# Antibody Fv designs against a Polaromonas MerR-family transcriptional regulator

Target, a MerR-family transcriptional regulator from an unclassified Polaromonas (possibly one domain of it): MSTNFILTEITGLILEEETELSLADLCRACSAQTDWIVELVNEGVLVPADEAFASPPEQWRFTGVHMQRAKVALRLQNDLGVNLAGAALALDLLDELETLRERLHRLEGR

Starting Fv, with VH and VL each numbered sequentially: VH: EVQLQQSGAELVRPGALVKLSCKASGFSIRSRFMHWVKQRPEQGLELIGWIDTRKQEAIYDPKFQDKASITADTSSNTAYLQLSSLTSEDTAVYYCARADSSKNMYWGQGTTLTVSS VL: DIKMTQSPSSMSASLGESVTITCKASRDILKILSWYQQKPWKSPKTLIYYANKLVDGVPSRFSGSGSGQDYSLTISSLESDDTATYYCLQHYTSVHTFGSGTKLELK

The predicted pose of the binder on its target:
Amino acid sequence: MSTNFILTEITGLILEEETELSLADLCRACSAQTDWIVELVNEGVLVPADEAFASPPEQWRFTGVHMQRAKVALRLQNDLGVNLAGAALALDLLDELETLRERLHRLEGR
Amino acid sequence: EVQLQQSGAELVRPGALVKLSCKASGFSIRSRFMHWVKQRPEQGLELIGWIDTRKQEAIYDPKFQDKASITADTSSNTAYLQLSSLTSEDTAVYYCARADSSKNMYWGQGTTLTVSS
Amino acid sequence: DIKMTQSPSSMSASLGESVTITCKASRDILKILSWYQQKPWKSPKTLIYYANKLVDGVPSRFSGSGSGQDYSLTISSLESDDTATYYCLQHYTSVHTFGSGTKLELK
């Protein structure tokens, strides 16, 4: 999963994969409602760390990578007018493009 | 292999106290959540509560707040359900369960508790 | 606490038919709902999580749908192995709530 295309230009924040953020922390960081973050999880944009099948959303934990991915999703929705399903698709396509570009770079680097 | 092994059947008198156990093997119960579920004969499933084993904090359905005590001992990889002031309403099968990161739920085999009236 | 109203309480159906079981939550649970199958004398087994996501190894004839307060489990092309009691569970709140169960019998 890569957010470099958009997040590098947007935030300049240092990503912390070891950081445990609660749902409330993520809502605060994104200036977003709880329902919106839960929908990101439902759409597969976020997969909470230590997610337990029967755990309620208030027990979910997220990393700084998840926070940046949520911010990209928010910008896609706000700046481009896509709905959440569209933002999820766009993020998947951006990840695939980055993967393909890396493979192409390897093949062209001689 | 992942297993939850529960303690054997119990036959107890009304007013007694019982402690049921659920031992995990093939994984550490440091995965955060262990659940206890009650099923009375020919009845549906009821959540009793669950414990966050990292925080050692339990959450209970209000119906069980004064009936049940859920604990975990990470050194023995075992979760416990203690039931007090037993009545015939406590006659049931008790399950422990844990979710994993693959969204599956692993269930113990169940412990039958019979409270003689 | 959230109440889960599951219906029907029991049903009979023939092999090859399609059946639908419903659960209604007392408020929006944002698809944080699972479906379980319990065969006689056995522990429950998860079929569906997050309302519509199939657990690995569960046959595709099981499907889930719904949002908000209204959810359903559909079993298409019923097989004899599908004789069981089915439960929904919301885990949107800390106090998880099961539906009352639906006992499915094949004719």
């Amino acid at each position: 999963m890569s957010t470099n295309f958009i997040l590098t230009e947007i935030t300049g924040l240092i990503l912390e994969e070891e950081t445990e953020l609660s749902l409330a922390d993520l809502c605060r960081a994104c200036s977003a409602q709880t329902d919106w973050i839960v929908e990101l999880v439902n759409e597969g944009v976020l997969v909470p760390a230590d997610e337990a099948f029967a755990s309620p959303p208030e027990q979910w934990r997220f990393t700084g990578v998840h926070m940046q991915r949520a911010k990209v999703a928010l910008r896609l929705q706000n700046d481009l007018g896509v709905n959440l399903a569209g933002a999820a698709l766009a993020l998947d396509l951006l990840d695939e493009l980055e993967t393909l570009r890396e493979r192409l770079h390897r093949l062209e680097g001689r | 292999e992942v297993q939850l092994q529960q303690s054997g059947a119990e036959l107890v008198r009304p007013g007694a106290l019982v402690k049921l156990s659920c031992k995990a093997s093939g994984f550490s119960i440091r995965s955060r959540f262990m659940h206890w579920v009650k099923q009375r004969p020919e009845q549906g499933l009821e959540l009793i509560g669950w414990i966050d084993t990292r925080k050692q904090e339990a959450i209970y359905d209000p119906k069980f707040q004064d009936k049940a005590s859920i604990t975990a001992d990470t050194s023995s990889n075992t979760a416990y359900l203690q039931l007090s002031s037993l009545t015939s309403e406590d006659t049931a099968v008790y399950y422990c369960a844990r979710a994993d990161s693959s969204k599956n739920m692993y269930w113990g085999q169940g412990t039958t508790l019979t409270v003689s009236s | 606490d959230i109440k889960m109203t599951q219906s029907p309480s029991s049903m009979s159906a023939s092999l090859g038919e399609s059946v639908t079981i419903t659960c209604k939550a007392s408020r929006d649970i944002l698809k944080i709902l699972s479906w379980y199958q319990q065969k006689p004398w056995k522990s429950p087994k998860t079929l569906i999580y997050y309302a519509n996501k199939l657990v690995d190894g569960v046959p595709s004839r099981f499907s889930g749908s719904g949002s908000g307060q209204d959810y359903s489990l559909t079993i298409s092309s019923l097989e004899s192995d599908d004789t069981a009691t089915y439960y929904c569970l919301q885990h949107y709140t800390s106090v998880h709530t099961f539906g009352s169960g639906t006992k499915l019998e094949l004719k």

All structures and effects on binding reported here come from computation, not experiment.

## 1. Substitutions in CDR-H3 and CDR-L3

This design combines VH A99G, S101D and M105A with VL H91N. In the parent, VH Ala99 rests on target Phe53, while VH Ser101 and Met105 make only glancing contact. VL His91 packs against target Ala54 and hydrogen-bonds to the backbone of Phe53 and Ser55.

The modelled interaction gets weaker, and the parent stays. No reliable pose emerges, but smaller side chains may leave the target's Phe53 loop less supported.

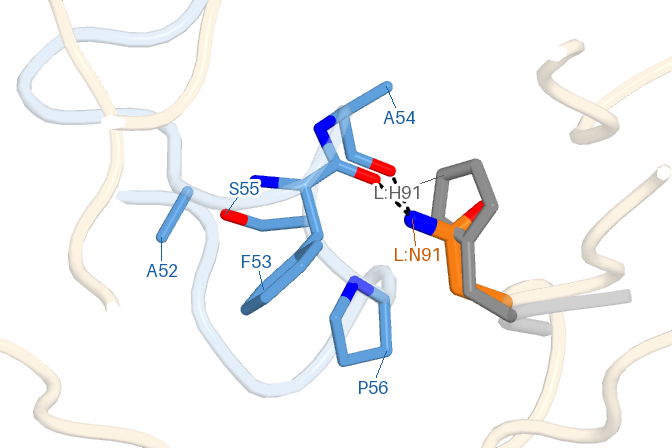
VL H91N beside target Ala52 to Pro56, with the old side chain gray, the new one orange and target residues blue. Here and below, any dashes link polar atoms that lie close in one sampled model; the text follows the consensus of the predictions, so the two can differ.

## 2. Methionines in CDR-H2 and CDR-H3

VH R54M replaces an arginine that forms salt bridges with target Glu20 and Asp50. VH K103M replaces a lysine that grazes target Val47 and Phe53.

The pair is expected to hurt badly and is dropped. The pose is uncertain, though removing two positive charges near an acidic surface is a plausible cause.

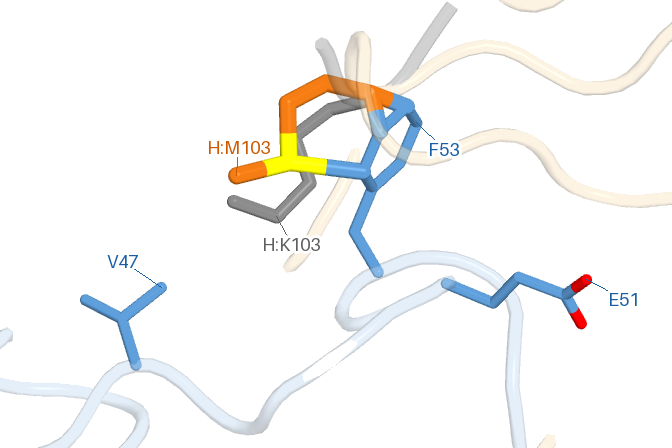
VH K103M with target Val47, Glu51 and Phe53.

## 3. Two changes in each CDR3

VH S101N and S102K alter serines with little or no target contact. VL S94L replaces a hydrogen-bond partner of target Glu58, and VL H96Q a histidine that bonds to the target's Ala54 backbone and lies against Pro56.

The modelled interaction gets stronger, and this design becomes the parent. VL Leu94 packs against target Pro56, Glu58 and Gln59, while the other three new residues touch lightly at most. The added nonpolar contact may outweigh the lost hydrogen bonds, although no substitution is tested alone.

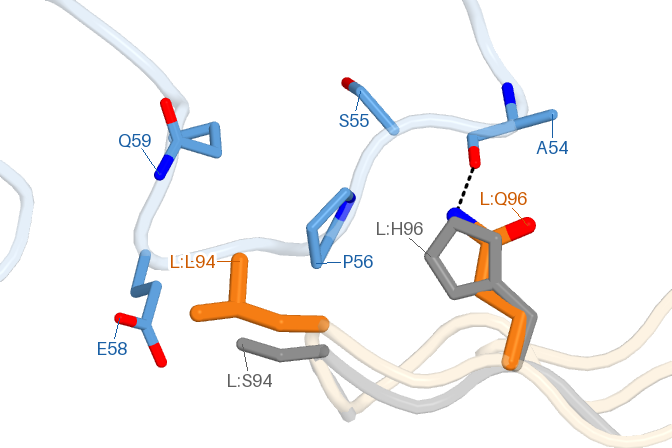
VL S94L and H96Q with target Ala54, Ser55, Pro56, Glu58 and Gln59.

## 4. CDR-H3 and CDR-L1

VH N101D changes a residue that brushes target Glu51. VL L30F enlarges a leucine that packs on the target helix at Asp35 and Val38 and makes a backbone hydrogen bond to Asn42.

These changes are expected to hurt, so the parent is kept. VL Phe30 loses target Val38, and VH Asp101 has no stable contact. The ring may fit the helix less well, and the new carboxylate may be repelled by target Glu51.

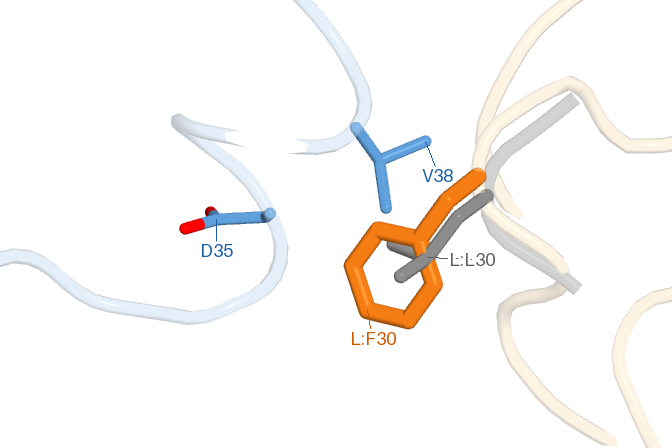
VL L30F with target Asp35 and Val38.

## 5. Aliphatic residues at the Phe53 loop

VH A99V enlarges an alanine in light contact with target Phe53 and Ala54. VL H91L replaces a histidine that packs on both and bonds to the Phe53 backbone.

The modelled interaction gets much weaker, and neither change is retained. No dependable pose is available, but leucine cannot supply that side-chain hydrogen bond, and valine may crowd the loop.

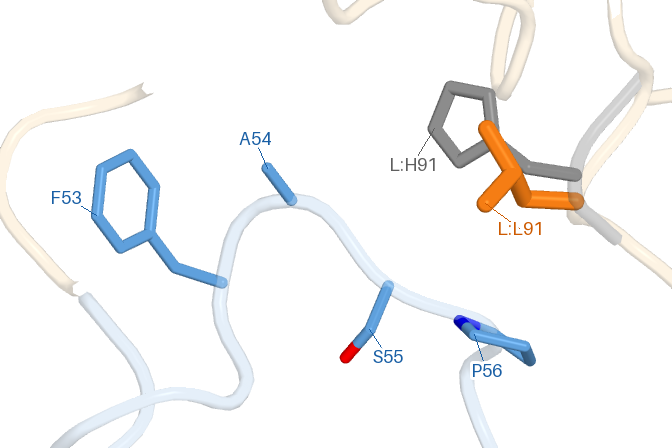
VL H91L with target Phe53 to Pro56.

## 6. Shorter side chains in VL

VL L30G removes the side chain covering target Asp35 and Val38. VL L94A trims the one covering target Pro56, Glu58 and Gln59.

Predicted binding weakens, leaving the parent in place. VL Gly30 keeps only the backbone bond to target Asn42, and VL Ala94 hardly reaches the target. New polar contacts appear, including a salt bridge from VH Asp52 to target Arg61, but apparently do not repay the lost packing.

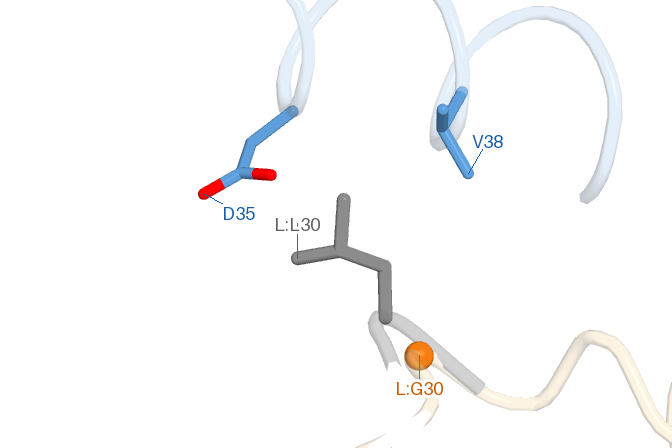
VL L30G with target Asp35 and Val38.

## 7. CDR-H3 and the VL framework

VH D100Y replaces an aspartate that skims target Phe53. VL Y49L replaces a framework tyrosine packed against the same residue.

The combination is expected to hurt and is set aside. VL Leu49 packs on target Phe53 and Ala54, while VH Tyr100 only brushes Asp50 and Glu51. Elsewhere some contacts form, but VL Ile32 and Tyr92 both lose target Pro57, suggesting a less favorable seating.

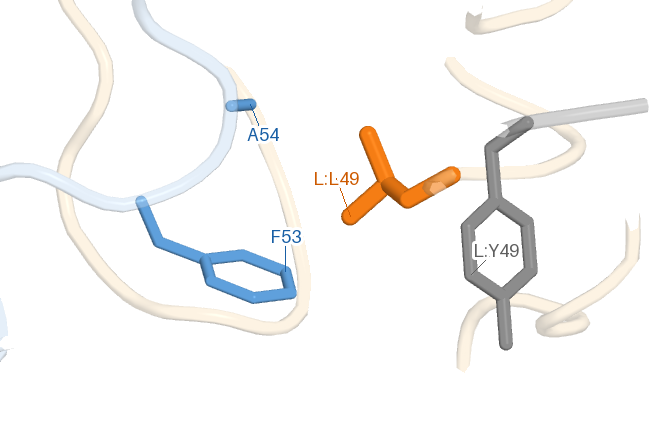
VL Y49L with target Phe53 and Ala54.

## 8. Four positions across VL

The substitutions are VL L30F, Y49G, Y50N and Q96R. VL Leu30 and Tyr50 cover the target helix from Asp35 to Asn42, VL Tyr49 meets target Phe53, and VL Gln96 lightly touches target Ala54 to Pro56.

The modelled interaction gets far weaker, and the parent stands. The pose is unresolved, but losing two adjacent aromatic rings probably strips away considerable packing surface.

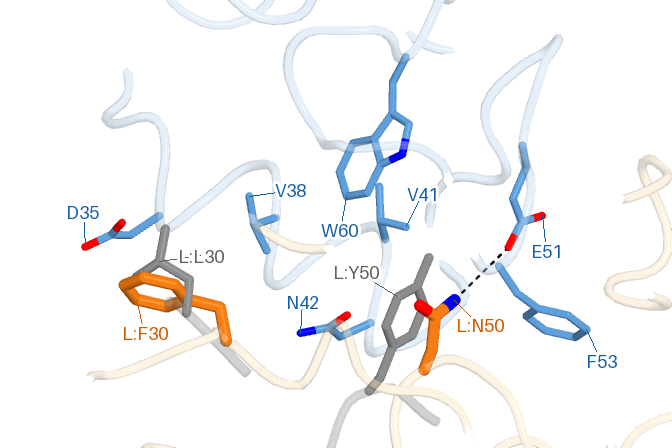
VL Y50N and L30F with target Asp35, Val38, Val41, Asn42, Glu51, Phe53 and Trp60.

## 9. Glycines and reversions

VH A99G and K103G remove side chains that respectively graze and pack on target Phe53. VH N101S and VL Q96H restore starting residues at positions lightly touching the target's Glu51 and its Ala54 to Pro56 stretch.

This set is expected to hurt and is not adopted. All four new residues make only marginal contact, and VL His96 does not recover its original hydrogen bond. Reduced packing on target Phe53 and a floppier CDR-H3 may both contribute.

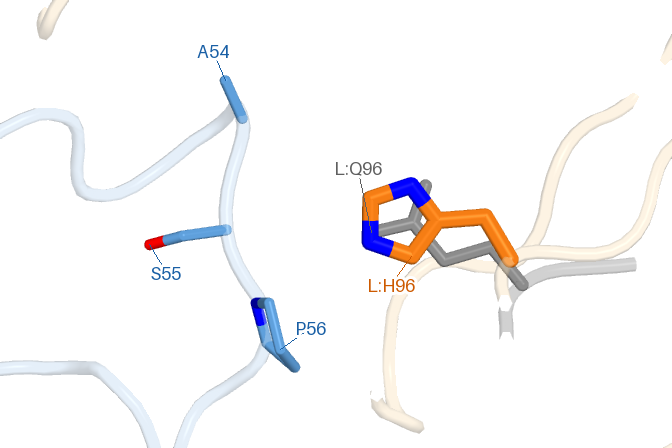
VL Q96H with target Ala54, Ser55 and Pro56.

## 10. CDR-H3, CDR-L1 and CDR-L3

VH D100Y accompanies VL L30N, Y92I and Q96W. VL Leu30 packs on target Asp35 and Val38, and VL Tyr92 on target Pro57. VH Asp100 and VL Gln96 sit loosely against the target's Phe53 loop.

Predicted binding falls sharply, so the parent remains. With no trustworthy pose, lost packing and crowding by two new aromatic rings are only possible explanations.

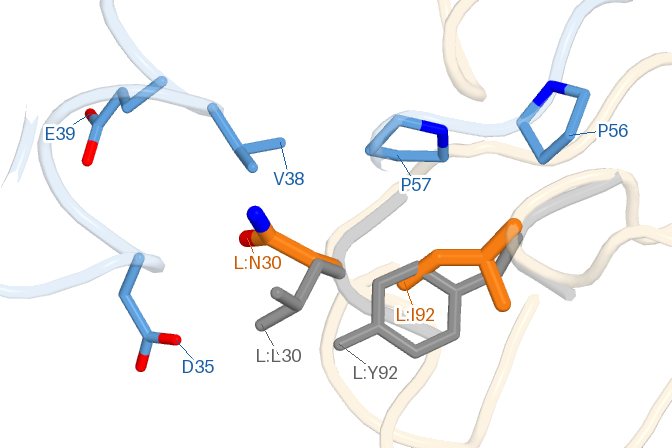
VL L30N and Y92I, overlaid on the parent's pose, with target Asp35, Val38, Glu39, Pro56 and Pro57.

## 11. Both CDR2 loops and CDR-L3

This design carries VH D52G and R54Y with VL K53A and L94V. VH Arg54 forms a salt bridge with target Asp50, and VL Leu94 packs on target Pro56, Glu58 and Gln59. VH Asp52 and VL Lys53 brush target Gln59 and Asn42, respectively.

The changes are expected to hurt severely and are discarded. The complex cannot be placed reliably, but as in design 2, positive charge is removed from VH position 54, which may matter.

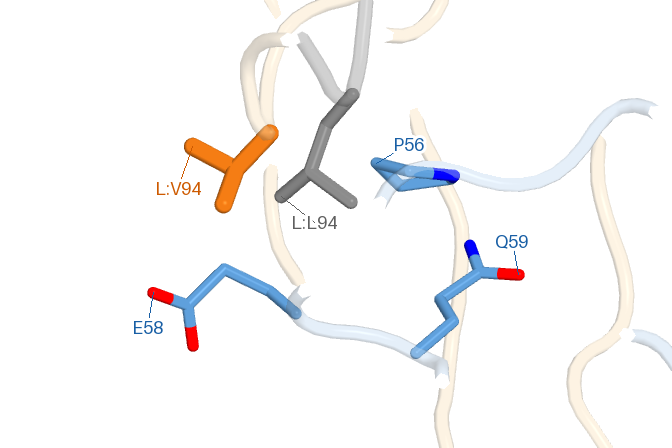
VL L94V with target Pro56, Glu58 and Gln59.

## 12. VH position 105 and VL position 32

VH M105Q replaces a methionine in faint contact with target Phe53 and Ala54. VL I32L shifts the branch point of a side chain nestled against target Val38, Pro57 and Trp60.

The pair is expected to help, and this design becomes the parent. VL Leu32 keeps all three partners, while VH Gln105 has no persistent contact. Elsewhere, VH His35 bonds to target Gln59, VH Arg98 pairs with target Asp50, and VH Asp100 forms a backbone-to-backbone bond with target Phe53. Packing by VH Phe33 on target Ser55, VL Tyr92 on Pro57 and VL Leu94 on Pro56 is lost. The gain may come from this resettling, since contacts at the substituted positions do not explain it.

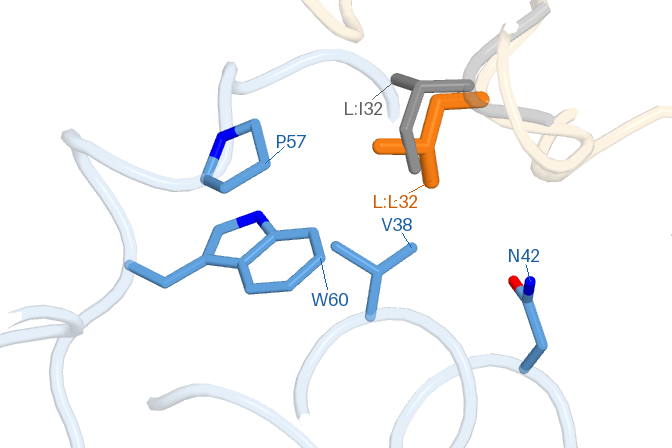
VL I32L with target Val38, Asn42, Pro57 and Trp60.

## 13. Smaller residues in both chains

VH W50F and D52S change residues that respectively pack on target Gln59 and skim Arg61. VL L32V shortens the contact with target Val38, Pro57 and Trp60, and VL Y50F removes the hydroxyl from a ring resting on target Val41.

The modelled interaction gets much weaker, and the parent is retained. VL Phe50 adds target Phe53 and Trp60, but VL Val32 and VH Phe50 barely reach the target, and VH Ser52 loses contact. The salt bridge from VH Arg98 to target Asp50 disappears, and VH Arg54 approaches the like-charged target Arg61. Looser packing and poorer charge pairing probably combine.

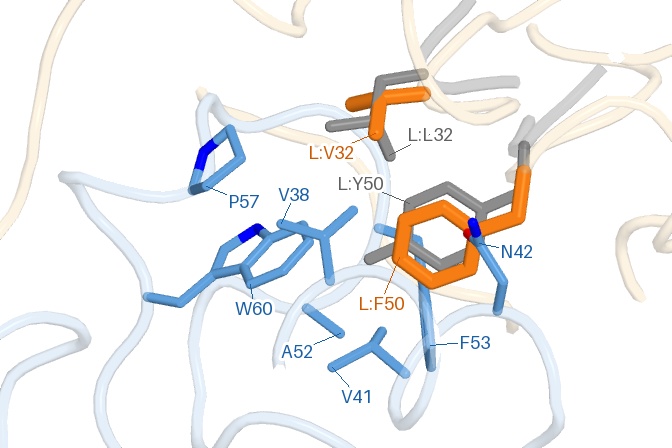
VL Y50F and L32V with target Val38, Val41, Asn42, Ala52, Phe53, Pro57 and Trp60.

## 14. VH position 99 and VL position 91

VH A99Y enlarges an alanine that grazes target Ala52, Ala54 and Ser55. VL H91N replaces the histidine bonded to the target backbone at Phe53 and Ser55.

Together they are expected to hurt and are not kept. VH Tyr99 packs on target Ala54 to Pro56, but VL Asn91 bonds only to the Ala54 backbone. VL Ser34 and Thr46 lose target Phe53, suggesting that the loop is held less well.

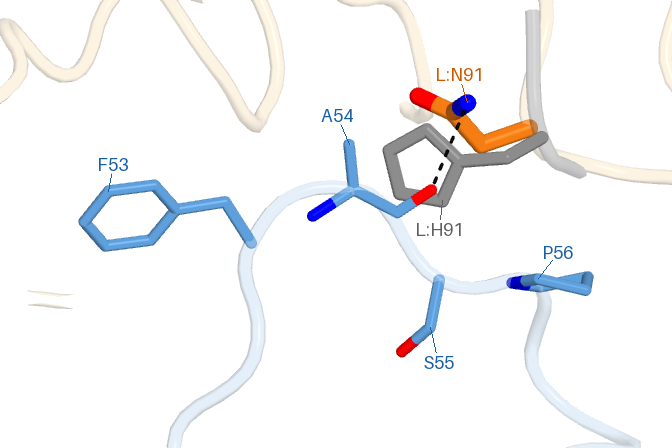
VL H91N with target Phe53 to Pro56.

## 15. CDR-H1, CDR-L1 and the VL framework

VH R32K and F33L alter a salt bridge to target Asp50 and packing on Gln59 and Arg61. VL K31L and Y49F alter a light touch on target Asn42 and packing on Phe53.

Predicted binding drops steeply, and the parent stays. No pose is reliable enough to show why these mostly conservative changes cost so much.

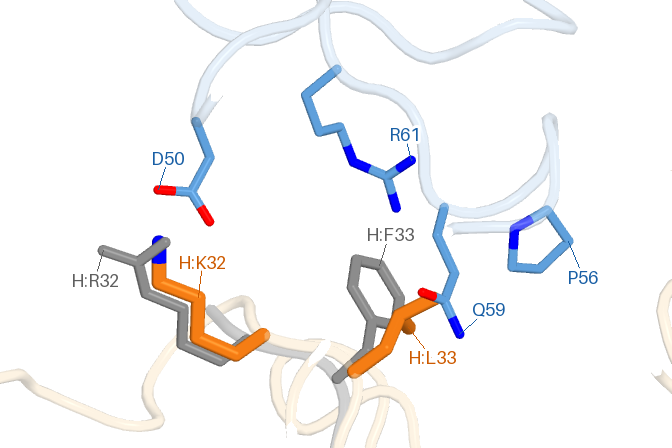
VH F33L and R32K, overlaid on the parent's pose, with target Asp50, Pro56, Gln59 and Arg61.

## 16. CDR-H1, CDR-H2 and CDR-L1

VH R32T and R54K replace arginines paired with target Asp50 and Glu20, respectively. VL K31R changes a lysine grazing target Asn42, and VL L32I reverts the residue against target Val38, Pro57 and Trp60.

The modelled interaction gets weaker, so the parent is kept. VL Arg31 packs on target Asn42, but neither new VH residue holds a contact. VL Ile32 misses target Pro57, and two hydrogen bonds to the Phe53 backbone vanish. Lysine keeps the charge but may lack arginine's reach and hydrogen-bonding geometry.

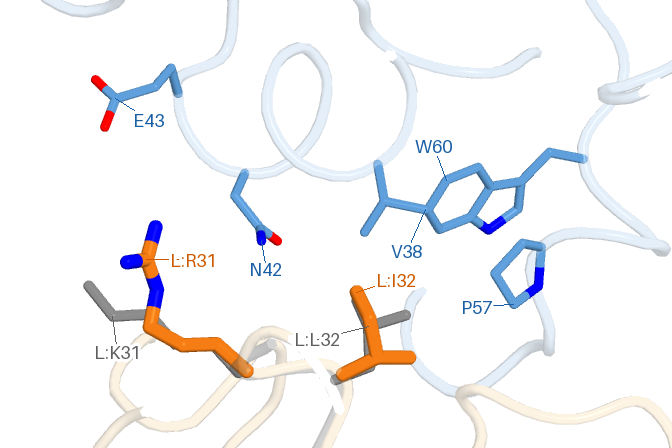
VL L32I and K31R with target Val38, Asn42, Glu43, Pro57 and Trp60.

## Final design and target preferences

Design 12 is the best overall, carrying VH S101N, S102K and M105Q with VL I32L, S94L and H96Q. Its predicted binding is much stronger than that of the starting Fv, and its interface is modelled with moderate confidence.

Final sequence: VH: EVQLQQSGAELVRPGALVKLSCKASGFSIRSRFMHWVKQRPEQGLELIGWIDTRKQEAIYDPKFQDKASITADTSSNTAYLQLSSLTSEDTAVYYCARADNKKNQYWGQGTTLTVSS VL: DIKMTQSPSSMSASLGESVTITCKASRDILKLLSWYQQKPWKSPKTLIYYANKLVDGVPSRFSGSGSGQDYSLTISSLESDDTATYYCLQHYTLVQTFGSGTKLELK

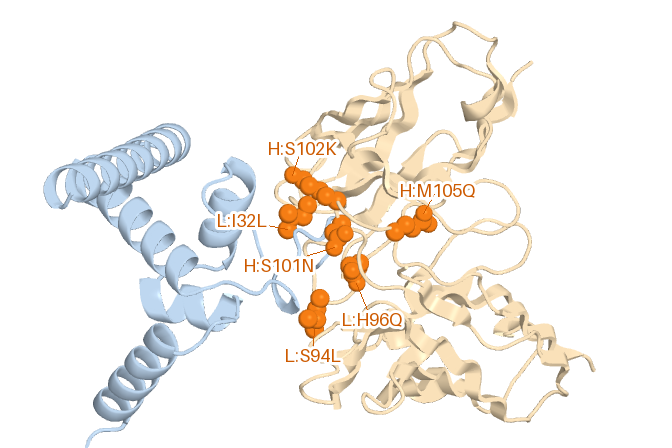
The final complex, with the target pale blue, the Fv pale orange and side chains that differ from the start as orange spheres.

Because every design changes several residues, preferences at single positions are inferences. At the target's Phe53 loop, the predictions favor packing combined with hydrogen bonds to the backbone. VL Thr46, Tyr49 and Val55 and VH Asp100 and Lys102 surround Phe53, while VL Ser34, His91 and Gln96 bond to the loop's main chain. VL His91 and a small VH Ala99 are best kept together.

On the target's Val38 helix and around Pro57, Glu58 and Trp60, the predictions favor leucines at VL 30, 32 and 94, with VL Tyr50 on Val41. Target Gln59 suits the large rings of VH Phe33 and Trp50, and the acidic Glu20 and Asp50 suit arginines at VH 32, 54 and 98. The models argue against replacing VH Arg32 or Arg54, shortening the leucines, stripping aromatic rings from the interface, or placing an acid at VH 101 near target Glu51.